Designing a minibinder against a cyclic nucleotide-binding domain protein

How does a small helical protein grip a surface that is part oil and part polar? The target, a cyclic nucleotide-binding domain protein from Bacillota, presents leucine, isoleucine and methionine side chains across its helices and strands, with glutamine and asparagine among them. A binder has to shield the hydrocarbon from water while leaving those amides with hydrogen-bonding partners.

The target's sequence is: MDSTFKQYKKNEIIYHMEDIPQAIGIVKEGSVVIETVDFLGNVSLLSHIGFNQMFAESYALTKTPMYVYVRAVEDCTIQFLDVQALEKSPELKDQMIQILSNKNKMLSQHIFHISNKTIRNKVLSYLSFMKLETQNSTFKIPFDRQQMADYLNVERSALSKELSKMKSEGLIDYHKNTFTVYSI

The starting minibinder, 66 residues long, is: PTAEEIIREALKGDQEKIDLMLSFAEKLKKKFPDIEDEAYKDVVTVMISAVNGGYSSGIKEFIASN

Folding the sequences together gives this model.
């Protein structure tokens, strides 16, 4: 296996928009986020990538320019897996792309969550998705409260207020990043 | 290390994920019998990371179709 390890400081950019990655990144220590920037400079959090999870695989496998940034949110160590060996077997590469295509579905789900007009509906949309993905009414999410707010494109204090209200109404329960959903 | 050893070490403590990945690795080798060992291990490593990221449906579909 042809791989290298690199260390990044908190807030360093690992992949910049328009980069064409030559390697899939795998987080071995710390964590990174996937972000996009609109034409006004507003940053949106698309995904959080933790221990032993990968990033940039679709861009590296298809040799397409990044439409996102990958940024370290803490000091991290990344294993880069060069995909050069897969160029020798295009059928295998195509099979990998087919298997991994469900990650695009998760990006589509993010757009669906944030398209809801109310904070409550954004939260319910996201938690319903997590219930289906985990096959469990109780689950951990990969976000602290600020990251959850950024992911749902809402203000943190408004999110916290709405979560408290939903809990008091019996729709959900939560402690830190563990949620239980009763209504869906 | 072998693909099996890679799977067992990376997913130590989660037998359900180990069983899934062992099935995947077996079906992958069956579908691509001439696969080079390095490429085989690279695919296994990527799919372990996919499973750890919660993306198992494509892997399950591949297993079911092969």
């Amino acid at each position: 296996m042809d791989s290298t390890f690199k260390q990044y400081k908190k807030n360093e950019i690992i992949y910049h928009m328009e980069d064409i990655p030559q390697a899939i990144g795998i987080v071995k220590e710390g964590s990174v986020v996937i972000e996009t920037v609109d034409f006004l400079g507003n940053v949106s959090l698309l995904s959080h990538i933790g221990f032993n999870q990968m990033f940039a695989e679709s861009y590296a496998l298809t040799k397409t320019p990044m439409y996102v940034y990958v940024r370290a949110v803490e000091d991290c160590t990344i294993q880069f897996l060069d995909v050069q060996a897969l160029e020798k077997s295009p059928e295998l590469k195509d099979q990998m792309i087919q298997i991994l295509s469900n990650k695009n579905k998760m990006l589509s789900q993010h757009i669906f969550h944030i398209s809801n007009k109310t904070i409550r509906n954004k939260v319910l949309s996201y938690l319903s998705f997590m219930k289906l993905e985990t096959q469990n009414s109780t689950f951990k999410i990969p976000f602290d409260r600020q990251q959850m707010a950024d992911y749902l494109n809402v203000e943190r204090s408004a999110l916290s207020k709405e979560l408290s209200k939903m809990k008091s109404e019996g729709l959900i329960d939560y402690h830190k990043n563990t949620f239980t959903v009763y209504s869906i | 290390p072998t693909a099996e050893e890679i799977i067992r070490e990376a997913l130590k403590g989660d037998q359900e994920k180990i069983d899934l990945m062992l099935s995947f690795a077996e079906k992958l080798k069956k579908k691509f019998p001439d696969i080079e060992d390095e490429a085989y291990k690279d695919v296994v490593t990527v799919m372990i990371s996919a499973v750890n990221g919660g993306y198992s449906s494509g892997i399950k579909e591949f297993i079911a179709s092969n």

All structures and binding effects here are computed rather than measured, and rest on how a structure prediction model judges the interface. Each trial makes one replacement in the running best and is compared with it.

1. What happens when Ala39Leu lengthens a side chain in the binder's third helix? Computed binding goes up sharply. Alanine only grazes the target's Leu92, whereas leucine rests against both Leu92 and Leu86. Binder Ser49 loses a hydrogen bond to the backbone of target Asn52, but burying more hydrocarbon probably outweighs that. Leu39 is carried forward in the running best.

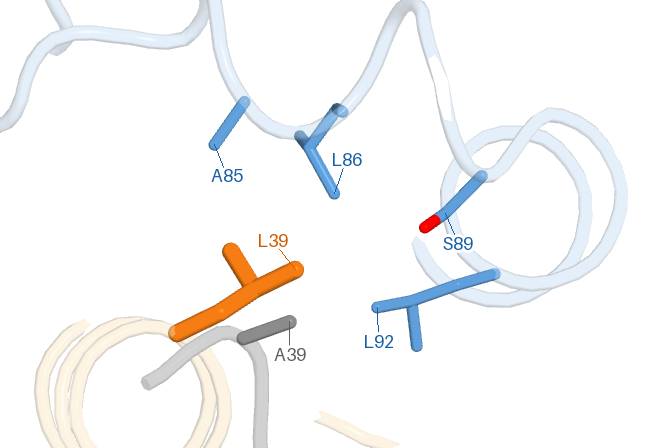
Ala39Leu is shown with the old side chain in gray, the new one in orange, and target Ala85, Leu86, Ser89 and Leu92 in blue. The close-ups each come from a single predicted structure, whose polar contacts are dashed; the text goes by what most predictions agree on, which may be fewer bonds.

2. Further along that helix, what does one extra carbon do in Val46Ile? Predicted binding stays about level. Valine already meets the target's Ile24, Met54 and Met96. Isoleucine keeps these and reaches target Met1 and Leu81 too, while binder Thr45 lets go of Leu81. The additions may simply offset that loss, and the running best keeps valine.

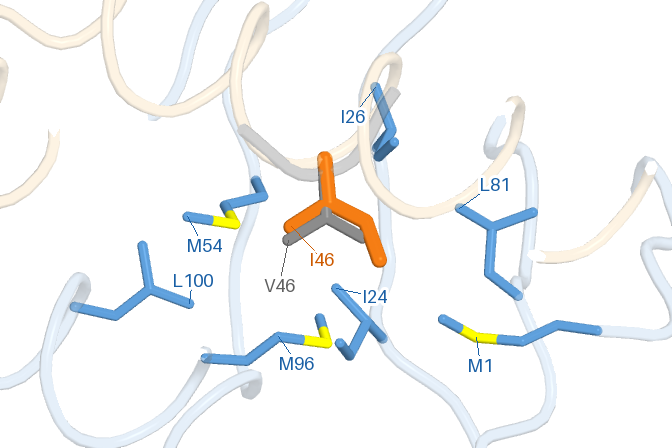
Val46Ile is shown among target Met1, Ile24, Met54, Leu81 and Met96.

3. How does the third helix take a broad aromatic ring, with Ala50Trp? The result is a large predicted loss. Alanine brushes the target's Met54 and Leu100, and tryptophan presses against both and extends to target Lys103. More contact need not mean a better fit: the space probably suits a methyl group and cannot comfortably house an indole ring.

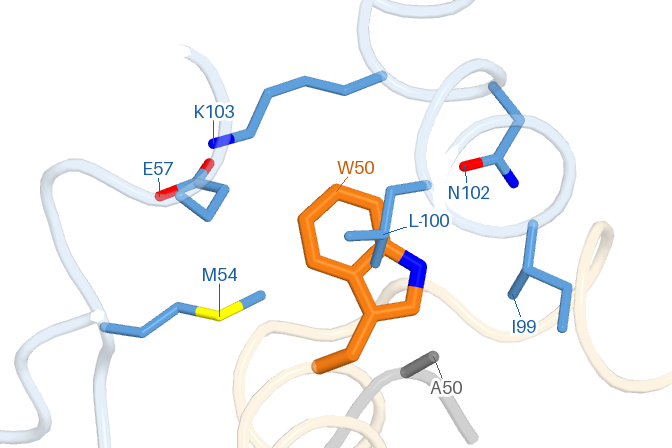
Ala50Trp appears beside target Met54, Leu100 and Lys103.

4. What about the preceding residue, with Ser49Pro? The modelled interaction gets much weaker. Serine lies against the target's Ile26, Gln53 and Met54, and proline drops Gln53 from that set. Binder Val46 trades target Met54 for Leu81, and the binder's Asn52 parts from the target's Asn52. Proline lacks the backbone amide hydrogen that a helix uses, so local distortion is a plausible cause.

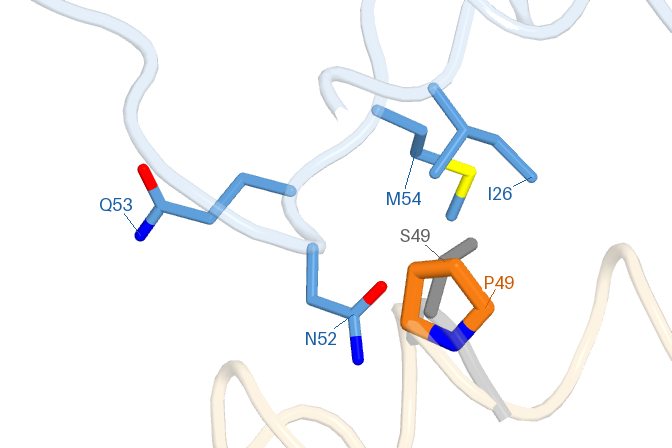
Ser49Pro is drawn with target Ile26, Asn52, Gln53 and Met54.

5. In the binder's fourth helix, does the hydroxyl added by Phe62Tyr matter? It is predicted to impair binding. Either ring sits on the target's Gln95 and Ile99, but with tyrosine present, binder Phe32 no longer touches Gln95. The hydroxyl finds no hydrogen bond to the target, so it may be costly to take out of water, or it may nudge the neighboring packing.

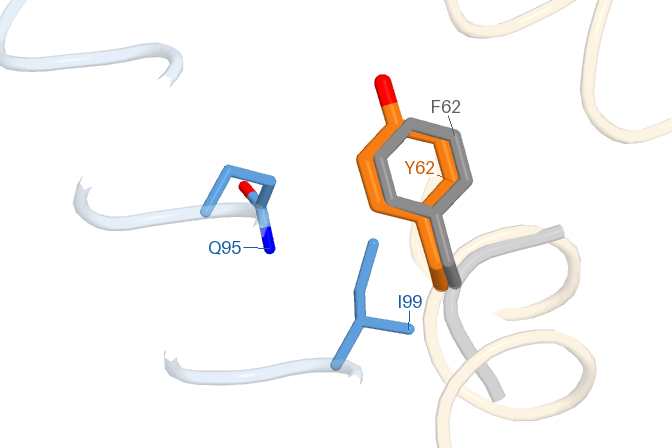
Phe62Tyr is shown next to target Gln95 and Ile99.

6. Suppose Lys31Ala trims a long, charged side chain from the second helix: what follows? Computed binding goes down. Lysine donates a hydrogen bond to the target's Gln95, while alanine has no lasting contact with the target. Binder Ser49 regains its bond to the backbone of target Asn52, but this apparently does not make up for the missing polar link.

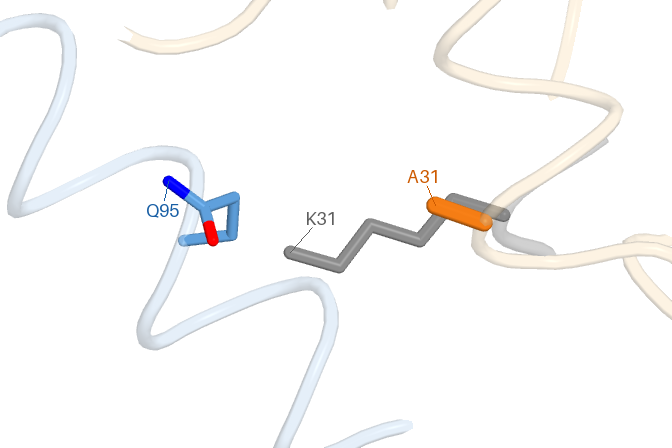
Lys31Ala is shown with target Gln95.

7. Back in the third helix, how does a branched aliphatic side chain fare in Ala50Ile? It brings a steep predicted loss. Isoleucine turns alanine's light touch on target Met54 and Leu100 into full contact, and the interface shifts around it. Binder Asp42 meets target Leu81, and binder Ser49 bonds to the backbones of target Asn52 and Met54. Meanwhile, binder Phe32, Val46 and Met47 separate from target Gln95, Ile24 and Leu100, respectively. Taken with the tryptophan result, this suggests that bulk here disturbs a close fit.

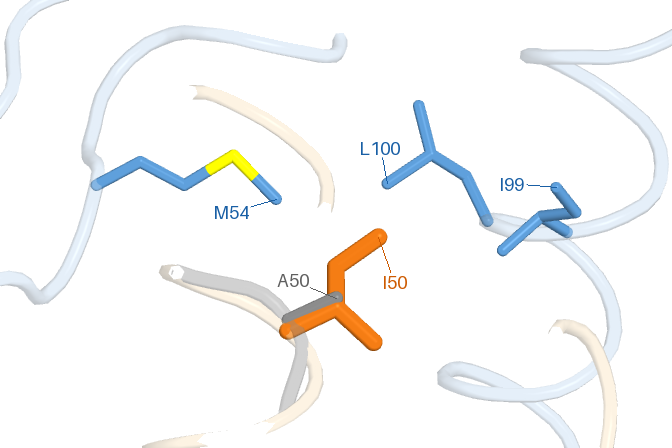
Ala50Ile is shown with target Met54, Ile99 and Leu100, with the old binder laid onto the new pose.

8. What comes of exchanging a hydroxyl for an amide in the same helix, with Ser49Asn? Computed binding falls a long way. Asparagine holds on to the target's Ile26, but gives up serine's contacts with target Gln53 and Met54 and forms no hydrogen bond across the interface. Like proline, it is larger than serine and a poor helix former, and either property could spoil the fit against these strands.

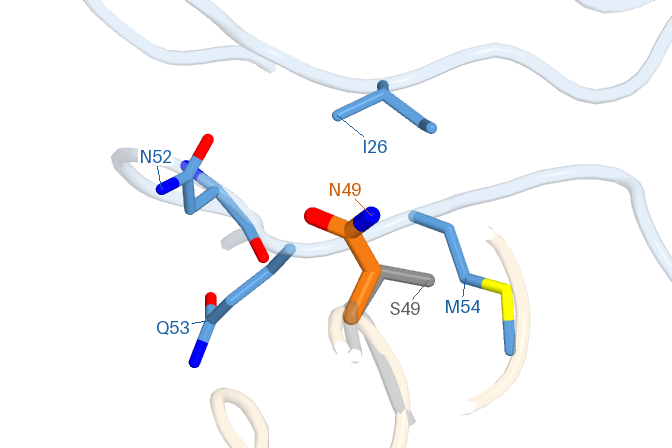
Ser49Asn appears among target Ile26, Asn52, Gln53 and Met54.

9. What if Gly58Ile puts a side chain where the fourth helix has none? The modelled interaction becomes far weaker. Glycine scarcely reaches the target's Ile99, while isoleucine contacts Ile99, Leu100 and Asn102. The hydrogen bond to target Asn102 also passes from binder Ser57 to binder Glu61. That switch suggests a displaced helix, as though glycine allows a close approach that isoleucine obstructs.

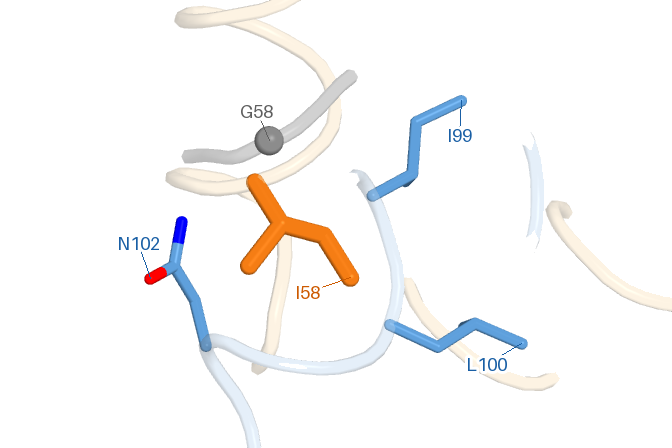
Gly58Ile is drawn beside target Ile99, Leu100 and Asn102.

10. How does that helix respond when Phe62Ser swaps a ring for a small polar group? The predicted loss is large. Phenylalanine covers the target's Gln95 and Ile99, but the serine variant cannot be placed reliably on the target, so its contacts are unknown. Removal of a broad nonpolar surface is the likely reason.

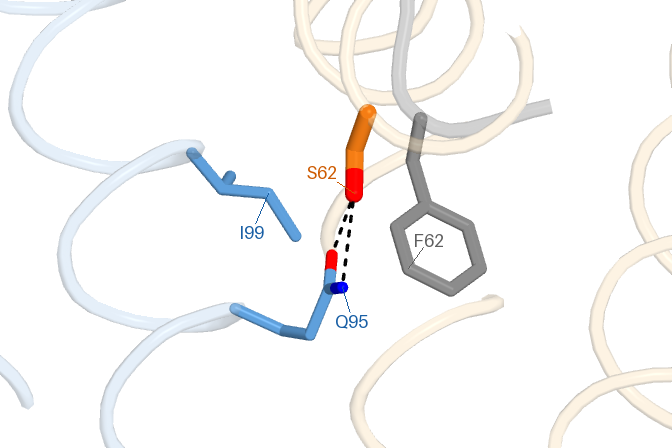
Phe62Ser is shown with target Gln95 and Ile99.

11. What does a negative charge do in the second helix, through Leu28Glu? It is predicted to impair binding severely. Leucine makes only glancing contact with the target's Leu92, and the glutamate variant yields no trustworthy arrangement of the complex. So slight a contact hardly explains the result. Leucine may support the binder's own core, where a buried carboxylate would be expensive.

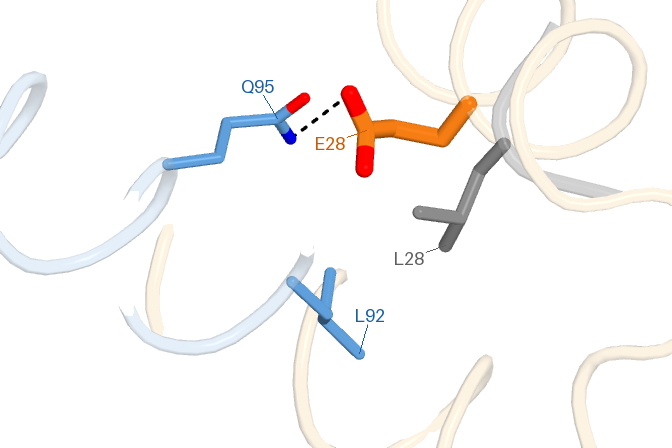
Leu28Glu appears with target Leu92 and Gln95.

12. Returning to the fourth helix, what happens with Gly58Val, a carbon smaller than isoleucine? Computed binding drops far below that of the running best. Glycine skims the target's Ile99, and with valine the binder's placement is too uncertain to assign contacts. Valine and isoleucine both branch right beside the backbone, so both may crowd the same narrow space.

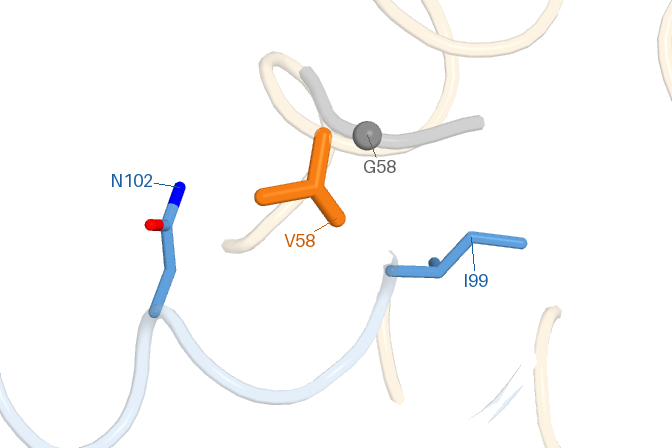
Gly58Val is drawn with target Ile99 and Asn102.

13. And if Ser49Ala removes a hydroxyl from the third helix? This gives a predicted gain. Alanine preserves serine's contacts with the target's Ile26, Gln53 and Met54, and the binder's Asn52 acquires a hydrogen bond to the backbone of the target's Asn52. In the running best, the serine has no hydrogen bond to the target to forfeit. Unlike proline or asparagine, alanine is both small and strongly helix-favoring, which probably helps it sit snugly. Ala49 is carried forward with Leu39.

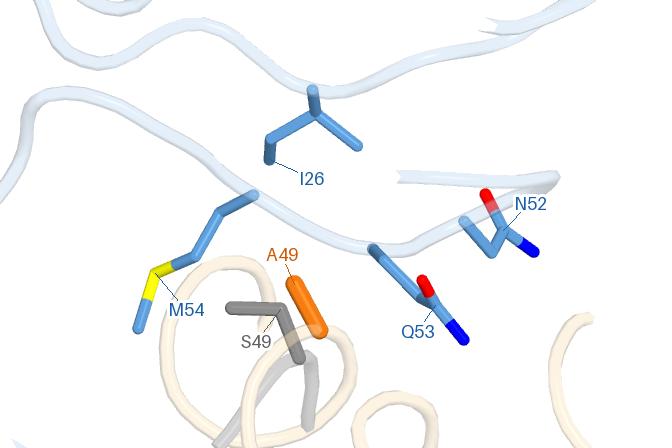
Ser49Ala is shown beside target Ile26, Asn52, Gln53 and Met54.

14. What is the effect of Val43Ile, a conservative replacement in the same helix? The modelled interaction weakens greatly. Valine and isoleucine both lie against the target's Leu92 and Met96, so the contacts offer no explanation. One possibility is that valine already fills the available room and the extra carbon strains the packing.

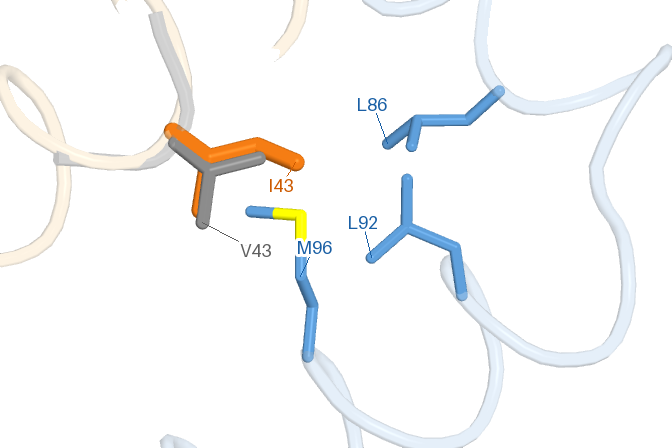
Val43Ile appears with target Leu86, Leu92 and Met96.

15. How does an amide compare with the aromatic ring in the fourth helix, in Phe62Asn? Computed binding goes down steeply. Asparagine still touches the target's Gln95 and Ile99, and even adds a hydrogen bond to Gln95. However, binder Phe32 loses target Gln95, and binder Ile35 loses target Leu92. Tyrosine, serine and asparagine together suggest that a nonpolar ring matters here, since the one that retains a ring suffers least.

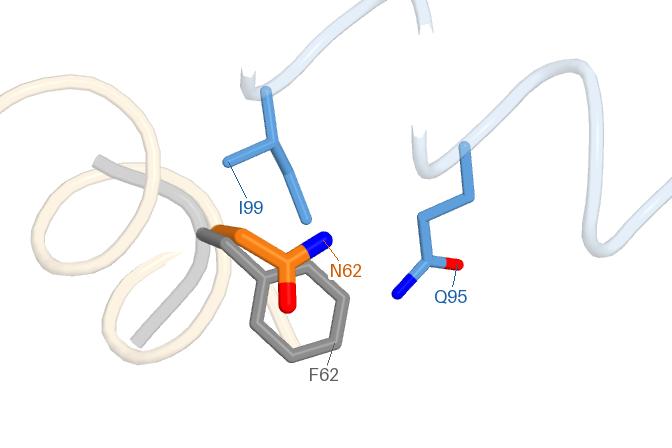
Phe62Asn is drawn next to target Gln95 and Ile99.

16. What does Ile59Pro do, one turn earlier in that helix? It causes a large predicted loss. Isoleucine has only marginal contact with the target's Ile99, and proline packs against it more fully, so contact alone does not account for the outcome. Proline may disrupt the helix, or the binder's own packing may suffer without the isoleucine. The running best stays as it is.

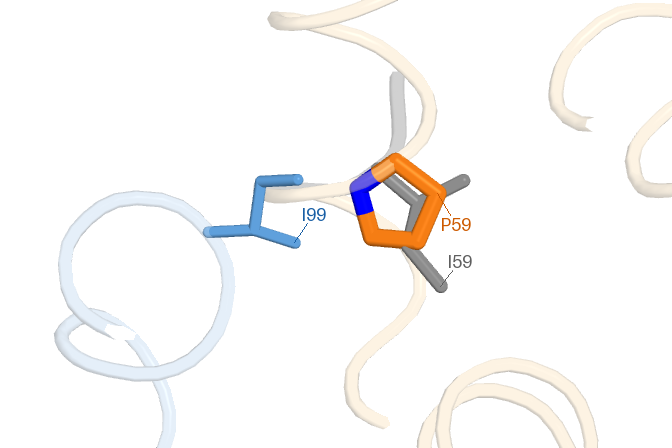
Ile59Pro is shown with target Ile99.

The best design overall carries Ala39Leu and Ser49Ala. Its predicted binding is far better than that of the start, and its interface is modelled with confidence. Its sequence is: PTAEEIIREALKGDQEKIDLMLSFAEKLKKKFPDIEDELYKDVVTVMIAAVNGGYSSGIKEFIASN

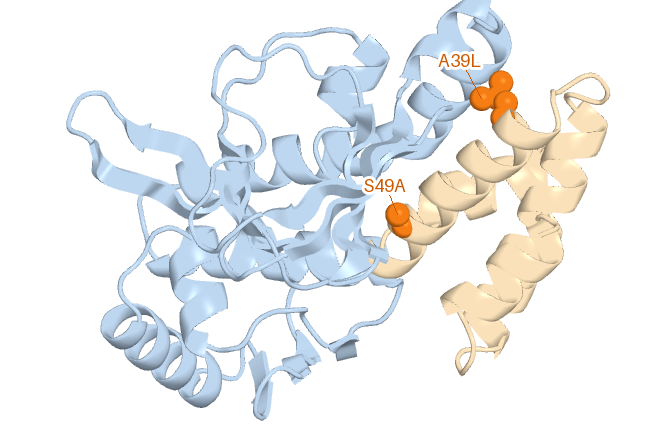
The whole final complex is shown with the target in pale blue, the binder in pale orange, and the side chains from Ala39Leu and Ser49Ala as orange spheres.

So what does this target want from a binder? The predictions favor a nonpolar face on the third helix, with each side chain sized to its place. Binder Leu39 reaches target Leu86 and Leu92, binder Val43 fits against target Leu92 and Met96, and binder Met47 spans target Met96, Ile99 and Leu100. Binder position 46 accepts valine or isoleucine over target Ile24, Met54 and Met96. Among the residues tried, the smallest do best at binder positions 49, 50 and 58: alanine, alanine and glycine.

Around that face, the predictions favor phenylalanine at binder position 62, over target Gln95 and Ile99, and lysine at binder position 31, bonded to the same glutamine. The binder's Phe24, Phe32, Ile35, Thr45 and Tyr55 add packing, and its Asp42, Asn52 and Ser57 add hydrogen bonds, though no trial tests these directly.

On the binder, the predictions argue against extra bulk at positions 43, 49, 50 and 58, proline at 49 or 59, a negative charge at 28, polar replacements at 62, and trimming Lys31. A new contact earns a predicted gain only when the surrounding interface can accommodate it.